# Editing a minibinder against a Dermacoccus monooxygenase

The target was an FAD-dependent monooxygenase from Dermacoccus, possibly just one domain of it.

Target sequence: MSTSPETTSDVVIAGAGIAGLTAALTLNAQGIRPVILEIKPLGVGINLQPPAVEVLTRLRLRERLEKLGVPTSSARYLAREGTLLAERTFSPEEQQIAVHRGELQNMLLDTVLERLGSDAVRTGQRVEGSS

Starting binder: PPDEILVINEDPNGTRRFVFLLRRDDDGDYNVRGHMPYYSSSGSSEEEDDRALWARMRRLARSSSSSDFSSSFFNFDLRDLL

Predicted starting complex, target first:
Amino acid sequence: MSTSPETTSDVVIAGAGIAGLTAALTLNAQGIRPVILEIKPLGVGINLQPPAVEVLTRLRLRERLEKLGVPTSSARYLAREGTLLAERTFSPEEQQIAVHRGELQNMLLDTVLERLGSDAVRTGQRVEGSS
Amino acid sequence: PPDEILVINEDPNGTRRFVFLLRRDDDGDYNVRGHMPYYSSSGSSEEEDDRALWARMRRLARSSSSSDFSSSFFNFDLRDLL
């Protein structure tokens, strides 16, 4: 099926961390259908800054994100033995959300499959050099 | 200046937490060494348990050191607070 020249032209995302999956969703909202070649899970925690939270909000993912992660209203910084070194509060307009990167990646992948379809993700390709 | 800092991020309801363990490098910058969500849904789990939380976080950091990929960290600069 190759009769859709403008939706299939040249947008391939090779490897899809959080940024790649977010880019795919953003392009799809603009009518551009990318293909994602590979997904490598990562198990690191990240603290999404307000611009990233705003992008996901525009993609209508705010509710899912807030259930998945921790929308931070306050942060306490403790030394050993629990001594409080500092405390911050965060305004709702500049929300940060702490989240597991792998869980965020899975949420974004699910969203890609829902909105772009399973054909947007090509897994099972052999990228390991086992000749 | 402490060698390690525990960062407890808390949601507005105070029921959900995400915890980072930071370690100071030779330049004085703090980098993520471990992390976990920490839910205190029942009220008896967080009494003076900061010591237990520290031990748990240090154990998790040892077993999953691949998470010391600290460059995924955005503006986590403690020097502005301290």

All structures and binding effects here were computed, and only experiments could confirm them.

1. The predicted verdict on I8L and N75S was essentially unchanged binding. In the binder's first strand, leucine kept I8's backbone hydrogen bonding to target R76 and added packing against target L78. Loop position 75 only grazed target Q49 with either side chain. The extra packing brought no clear benefit, so the starting binder remained the parent, the design on which further edits were made.

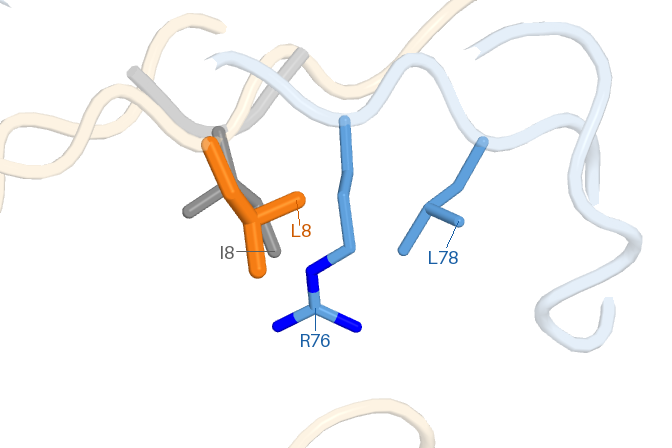
I8L beside target R76 and L78, with the old side chain gray, the new one orange and the target's residues blue. Throughout, dashed lines are the polar contacts of just the one model drawn; the description keeps to bonds found in a majority of the models.

2. Think of I8Q, R16F and L81I as a predicted downgrade. Q8 added a hydrogen bond to target R76, and I81 kept leucine's contacts. In the second strand, however, R16 had hydrogen-bonded to the backbone of target E66, K67 and G69, whereas phenylalanine merely leaned on target V70. Losing that polar anchor may have outweighed the gains. The edits were dropped.

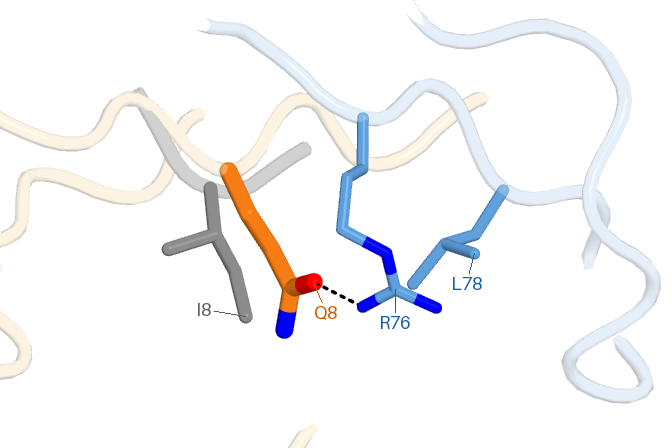
I8Q with target R76 and L78.

3. With R16K, F76Y and L78M, modelled binding held steady. Lysine kept the hydrogen bond to target G69 and packed on target V70, suggesting that another long, positive side chain could partly stand in for arginine. In the binder's tail, Y76 settled against target N47 and Y77, while M78 touched that tyrosine as leucine had. The parent stayed.

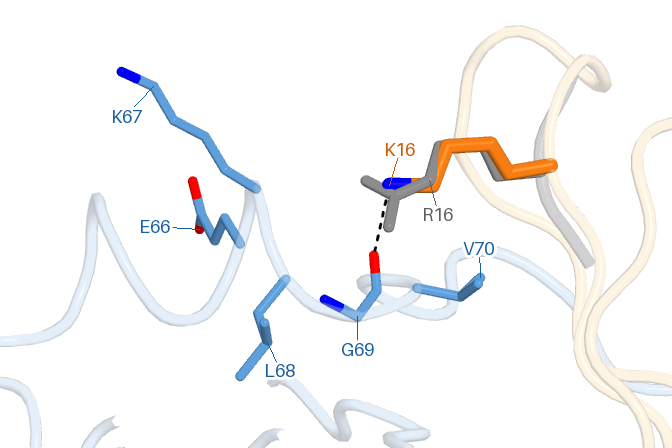
R16K near target E66, K67, L68, G69 and V70.

4. Grafting F18L, L81Y and L82N onto the parent loosened its predicted grip. The second strand's F18 had nestled among target G45, V70, A98, V99 and H100, and the smaller leucine no longer reached G45 or H100. The tail's Y81 and N82 lost their hold on the patch around target Y77 and L85. Either loss of packing could explain the result, and the design was set aside.

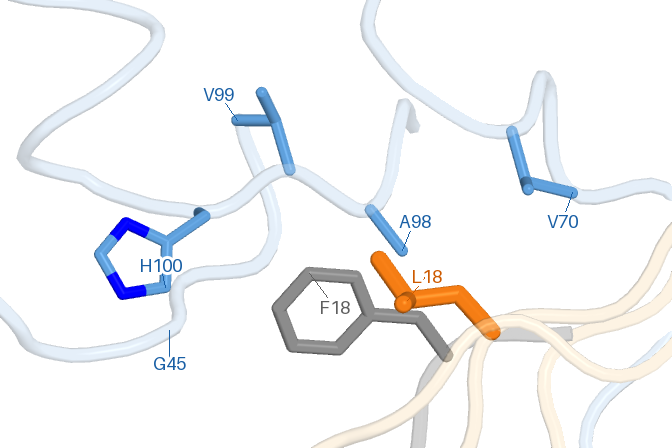
F18L among target G45, V70, A98, V99 and H100.

5. With R16V, M36S and L81W, the binder was expected to bind far less tightly. It could not be placed reliably on the target, so its new contacts were unknown. Valine cannot make R16's side-chain hydrogen bonds, and tryptophan may have been too bulky where L81 had met target Y77, A86 and R88. The binder's M36 had had no lasting contact to lose. None of the edits was kept.

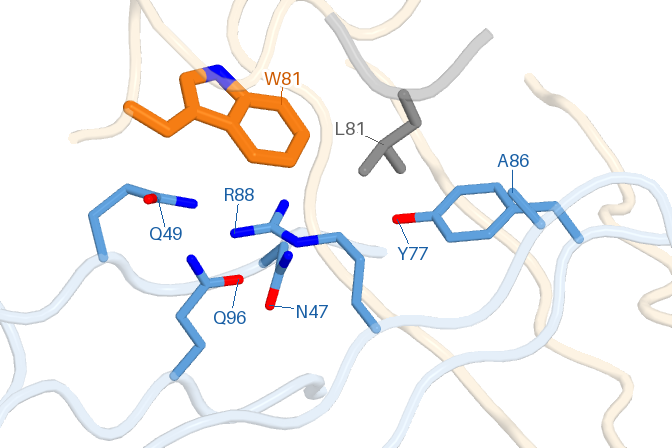
L81W laid onto the earlier design's pose, with target N47, Q49, Y77, A86, R88 and Q96.

6. The design with I5W, P37L and F74H was a predicted step back from the parent. In the first strand, W5 kept target L85 but lost Y77. The binder's L37 and H74 gave up contacts with target H100 and L48, respectively, and its unedited H35 came away from target V44 and G45. The damage seemed spread across the interface, and the parent stood.

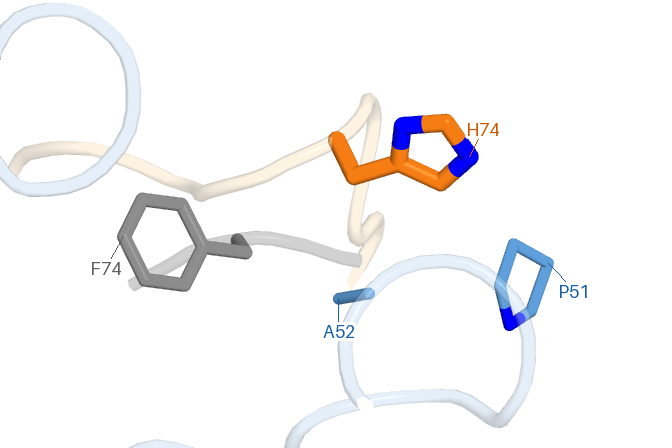
F74H near target P51 and A52, with the old binder laid onto the new pose.

7. The computed verdict on I5G, F18K and D50S was sharply reduced binding. No trustworthy bound arrangement emerged. Glycine removed the side chain that had packed on target Y77 and L85, and lysine put a charge into F18's largely nonpolar seat, both plausible causes. D50, in the binder's helix, had only skimmed the target. All three edits were discarded.

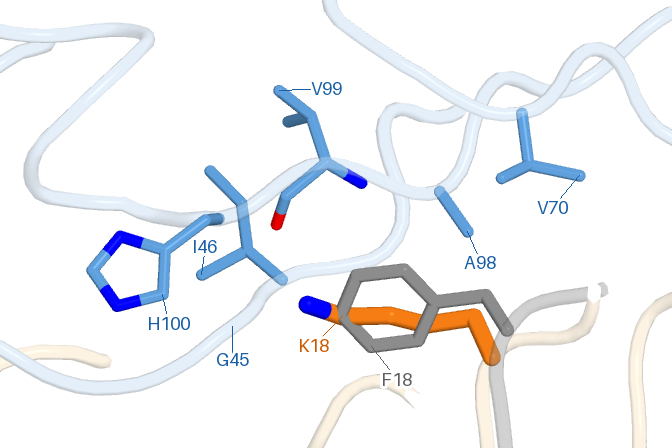
F18K with target G45, I46, V70, A98, V99 and H100.

8. Think of P12E and L81V as a predicted upgrade. In the tail, valine kept target Y77 and A86 while trading R88 for L85, so a compact hydrophobic side chain may have suited this patch. In the loop after the first strand, E12 only brushed target S73, where proline had packed. Some nearby hydrogen bonds also disappeared, so the contacts did not fully explain the gain. This design became the parent.

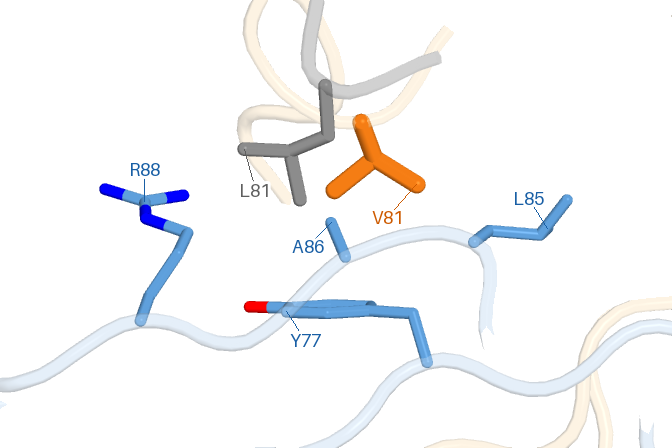
L81V against target Y77, L85, A86 and R88.

9. With E10H, R17Y and F74I, predicted binding barely moved. H10 preserved the first strand's backbone pairing with target S73 and S74 but lost glutamate's salt bridge to target R76. Y17 removed a positive charge near that same arginine, so the two effects may have cancelled. In the tail, I74 kept only target I46 from phenylalanine's contacts. The edits were not adopted.

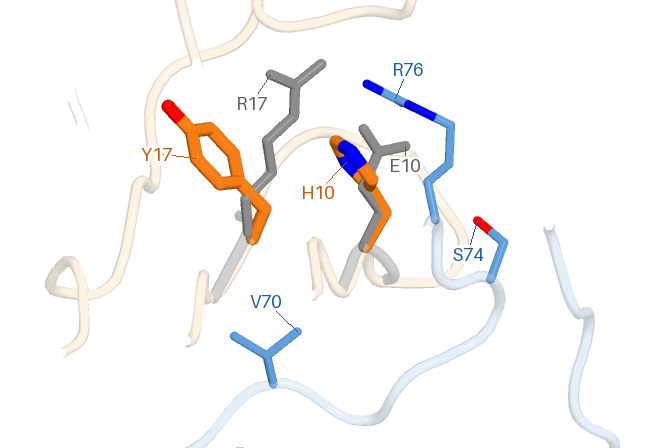
E10H and R17Y near target V70, S74 and R76.

10. Adding N9Q and D11N to the parent left its modelled grip about the same. The first strand's N9 had packed on target T72, and the longer glutamine also hydrogen-bonded to T72 and to target N47. Loop position 11 stayed at the fringe of the interface. New hydrogen bonds need not pay off, since polar groups give up water to form them. The parent was retained.

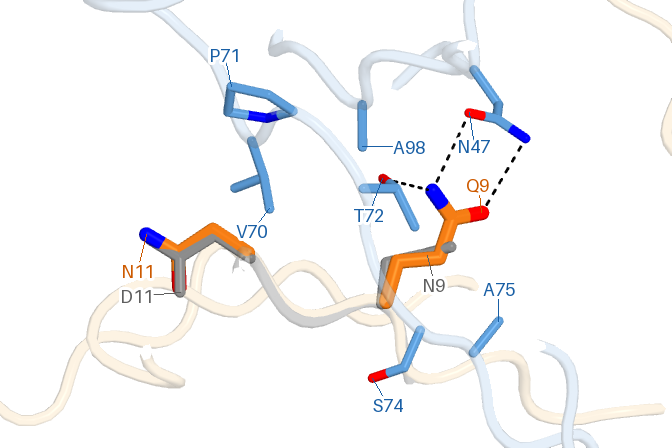
N9Q and D11N with target N47, V70, P71, T72, S74, A75 and A98.

11. With N9L, E12Y and F76A, the binder was expected to bind about as tightly. L9 packed against target N47 and A75 as well as T72, suggesting that this site also accepted a nonpolar side chain. Y12 remained peripheral, while A76 lost phenylalanine's contact with target N47. Gains and losses may have balanced, and nothing was carried forward.

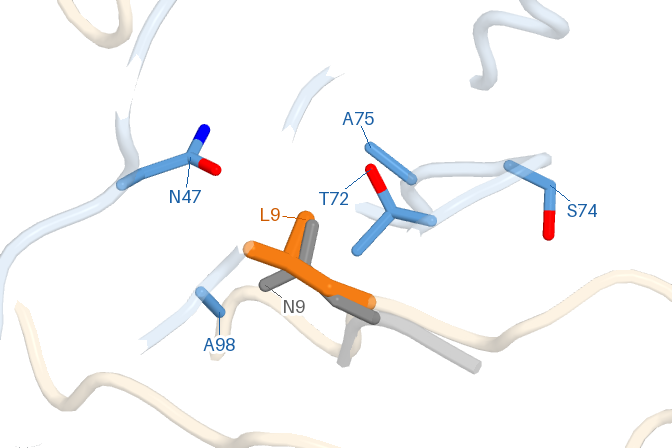
N9L beside target N47, T72, S74, A75 and A98.

12. The design with I8V, E10L and P37Q was a predicted improvement on the parent. V8 preserved isoleucine's contacts. L10 kept the backbone pairing and replaced the salt bridge to target R76 with packing, plausibly against the arginine's nonpolar stem. In the third strand, Q37 reached target V70, where this parent's proline had made no stable contact. No edit could be credited alone, and all three entered the new parent.

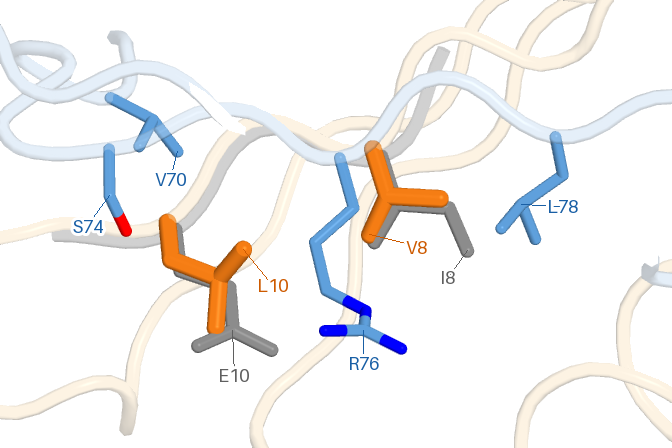
E10L and I8V with target V70, S74, R76 and L78.

13. The predicted verdict on N9Q, H35S and F73V was improved binding. Q9 again bridged target N47 and T72. In the third strand, serine kept histidine's hydrogen bond to the backbone of target G45 but shed its packing, and the tail's V73 lost only glancing contacts. N9Q had brought no gain in design 10, so the other edits or the changed surroundings probably mattered, though the contacts did not show how. This became the parent.

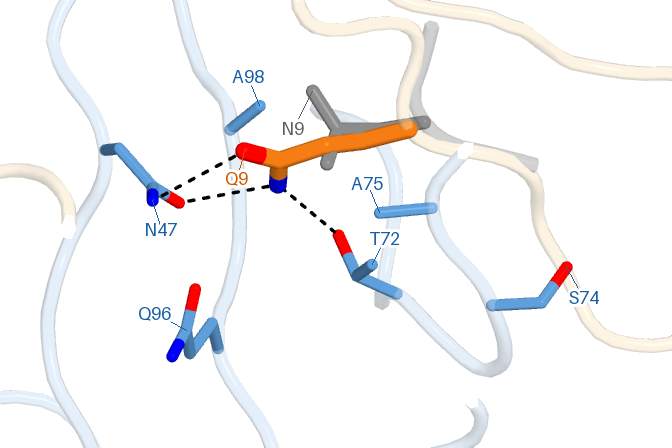
N9Q among target N47, T72, S74, A75, Q96 and A98.

14. Think of L10F, S35G and D68E as a large predicted downgrade. F10 still touched target R76 but lost A75, and the binder's E46 lost its salt bridge to R76, perhaps because the ring disturbed the arginine. G35 gave up the hydrogen bond to target G45, and glycine may also have weakened the third strand. Loop position 68 lost only a faint touch on target V44. The edits were rejected.

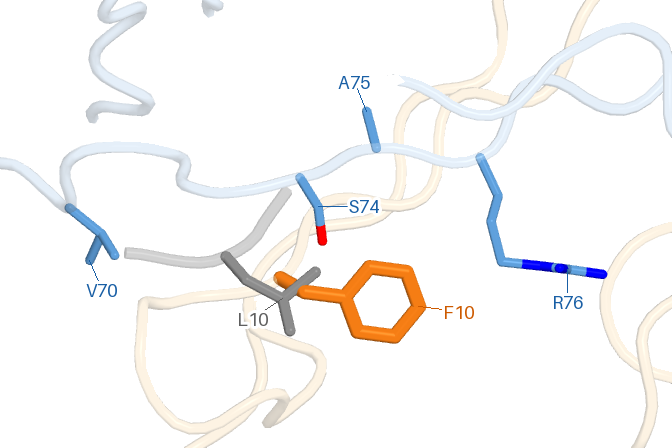
L10F beside target V70, S74, A75 and R76.

15. With L10P, E46F and D77S, modelled binding weakened greatly. Proline has no backbone NH to donate, and P10 lost both the pairing with target S74 and leucine's packing. In the binder's helix, F46 abandoned the salt bridge to target R76, while the tail's S77 lost a backbone hydrogen bond to target R88. Each edit removed something plausibly useful, and none was kept.

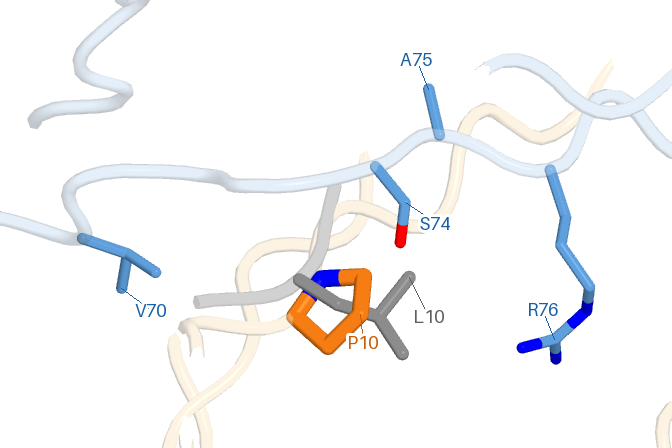
L10P with target V70, S74, A75 and R76.

16. Grafting L6W, V8L and E12R onto the parent loosened its computed grip. All three positions kept their backbone hydrogen bonds, but L8 shifted its packing from target L78 to R76, and the binder's D50 lost its contacts with both. Larger side chains on the first strand may have crowded the helix away from this surface. The parent was unchanged.

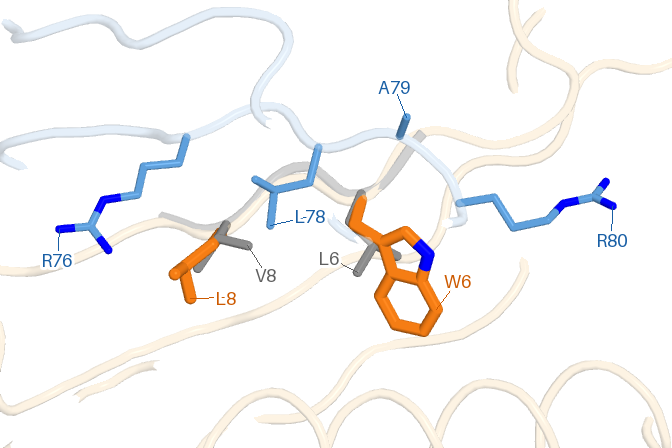
L6W and V8L near target R76, L78, A79 and R80.

17. With F18Y and R51A, the binder was expected to bind less tightly. Tyrosine kept most of phenylalanine's packing and hydrogen-bonded to the backbone of target H100, yet the binder's L10 and E46 lost their side-chain contacts with target R76. Helix position 51 was marginal before and after, so the likelier cause was a hydroxyl that nudged the binder out of place. Neither edit was retained.

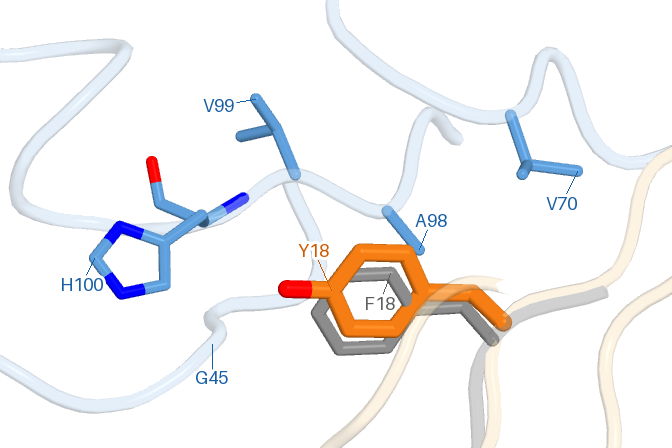
F18Y among target G45, V70, A98, V99 and H100.

18. The design with L6Y and R51M was a predicted regression from the parent. Y6 added packing on target R80, and M51 on target G82. However, the binder's E46 and D50 both lost their salt bridges to target R76. As with tryptophan, an aromatic at position 6 may have gained room at the helix's expense. The edits were dropped.

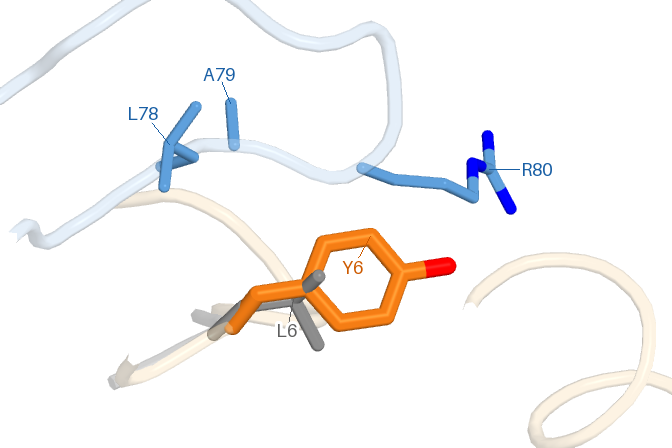
L6Y with target L78, A79 and R80.

The best design overall was design 13, which carried I8V, N9Q, E10L, P12E, H35S, P37Q, F73V and L81V. It was predicted to bind far better than the starting binder, with a confidently modelled interface.

Final binder: PPDEILVVQLDENGTRRFVFLLRRDDDGDYNVRGSMQYYSSSGSSEEEDDRALWARMRRLARSSSSSDFSSSVFNFDLRDVL

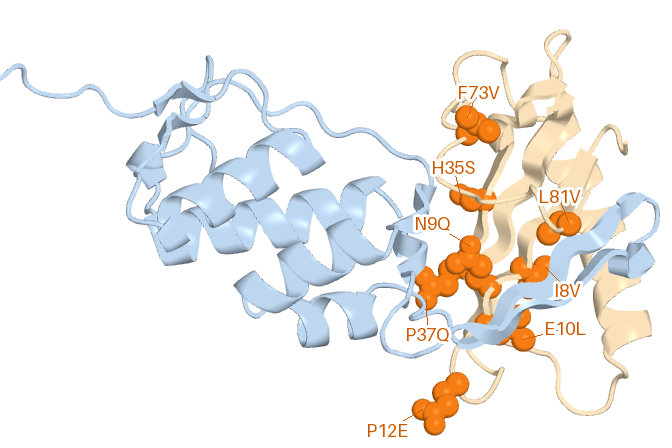
The final complex, with the target pale blue, the binder pale orange and side chains that differ from the start as orange spheres.

For this target, the predictions favored a first strand paired through binder positions 6, 8 and 10 with target L78, R76, S74 and S73. Modest aliphatic side chains, L6, V8 and L10, suited that face, with Q9 reaching target N47 and T72. From the helix, acidic E46 and D50 flanked target R76, and W54 covered target A79 through G82.

In the second strand, the predictions favored F18 against target V70 and A98 through H100, with the never-edited F20 alongside, and arginine or lysine at 16 to meet the backbone around target G69. A hydrogen-bonding side chain at binder position 35 served target G45, and a small hydrophobic V81 rested on target Y77 and L85.

Because edits came in groups, the things to avoid were inferences: aromatics at binder positions 6 and 81, phenylalanine or proline at 10, nonpolar residues at 16, glycine at 35, and replacing F18. Several designs that added contacts while breaking the helix's salt bridges to target R76 were predicted to bind worse, so the predictions favored protecting those bridges over adding bulk.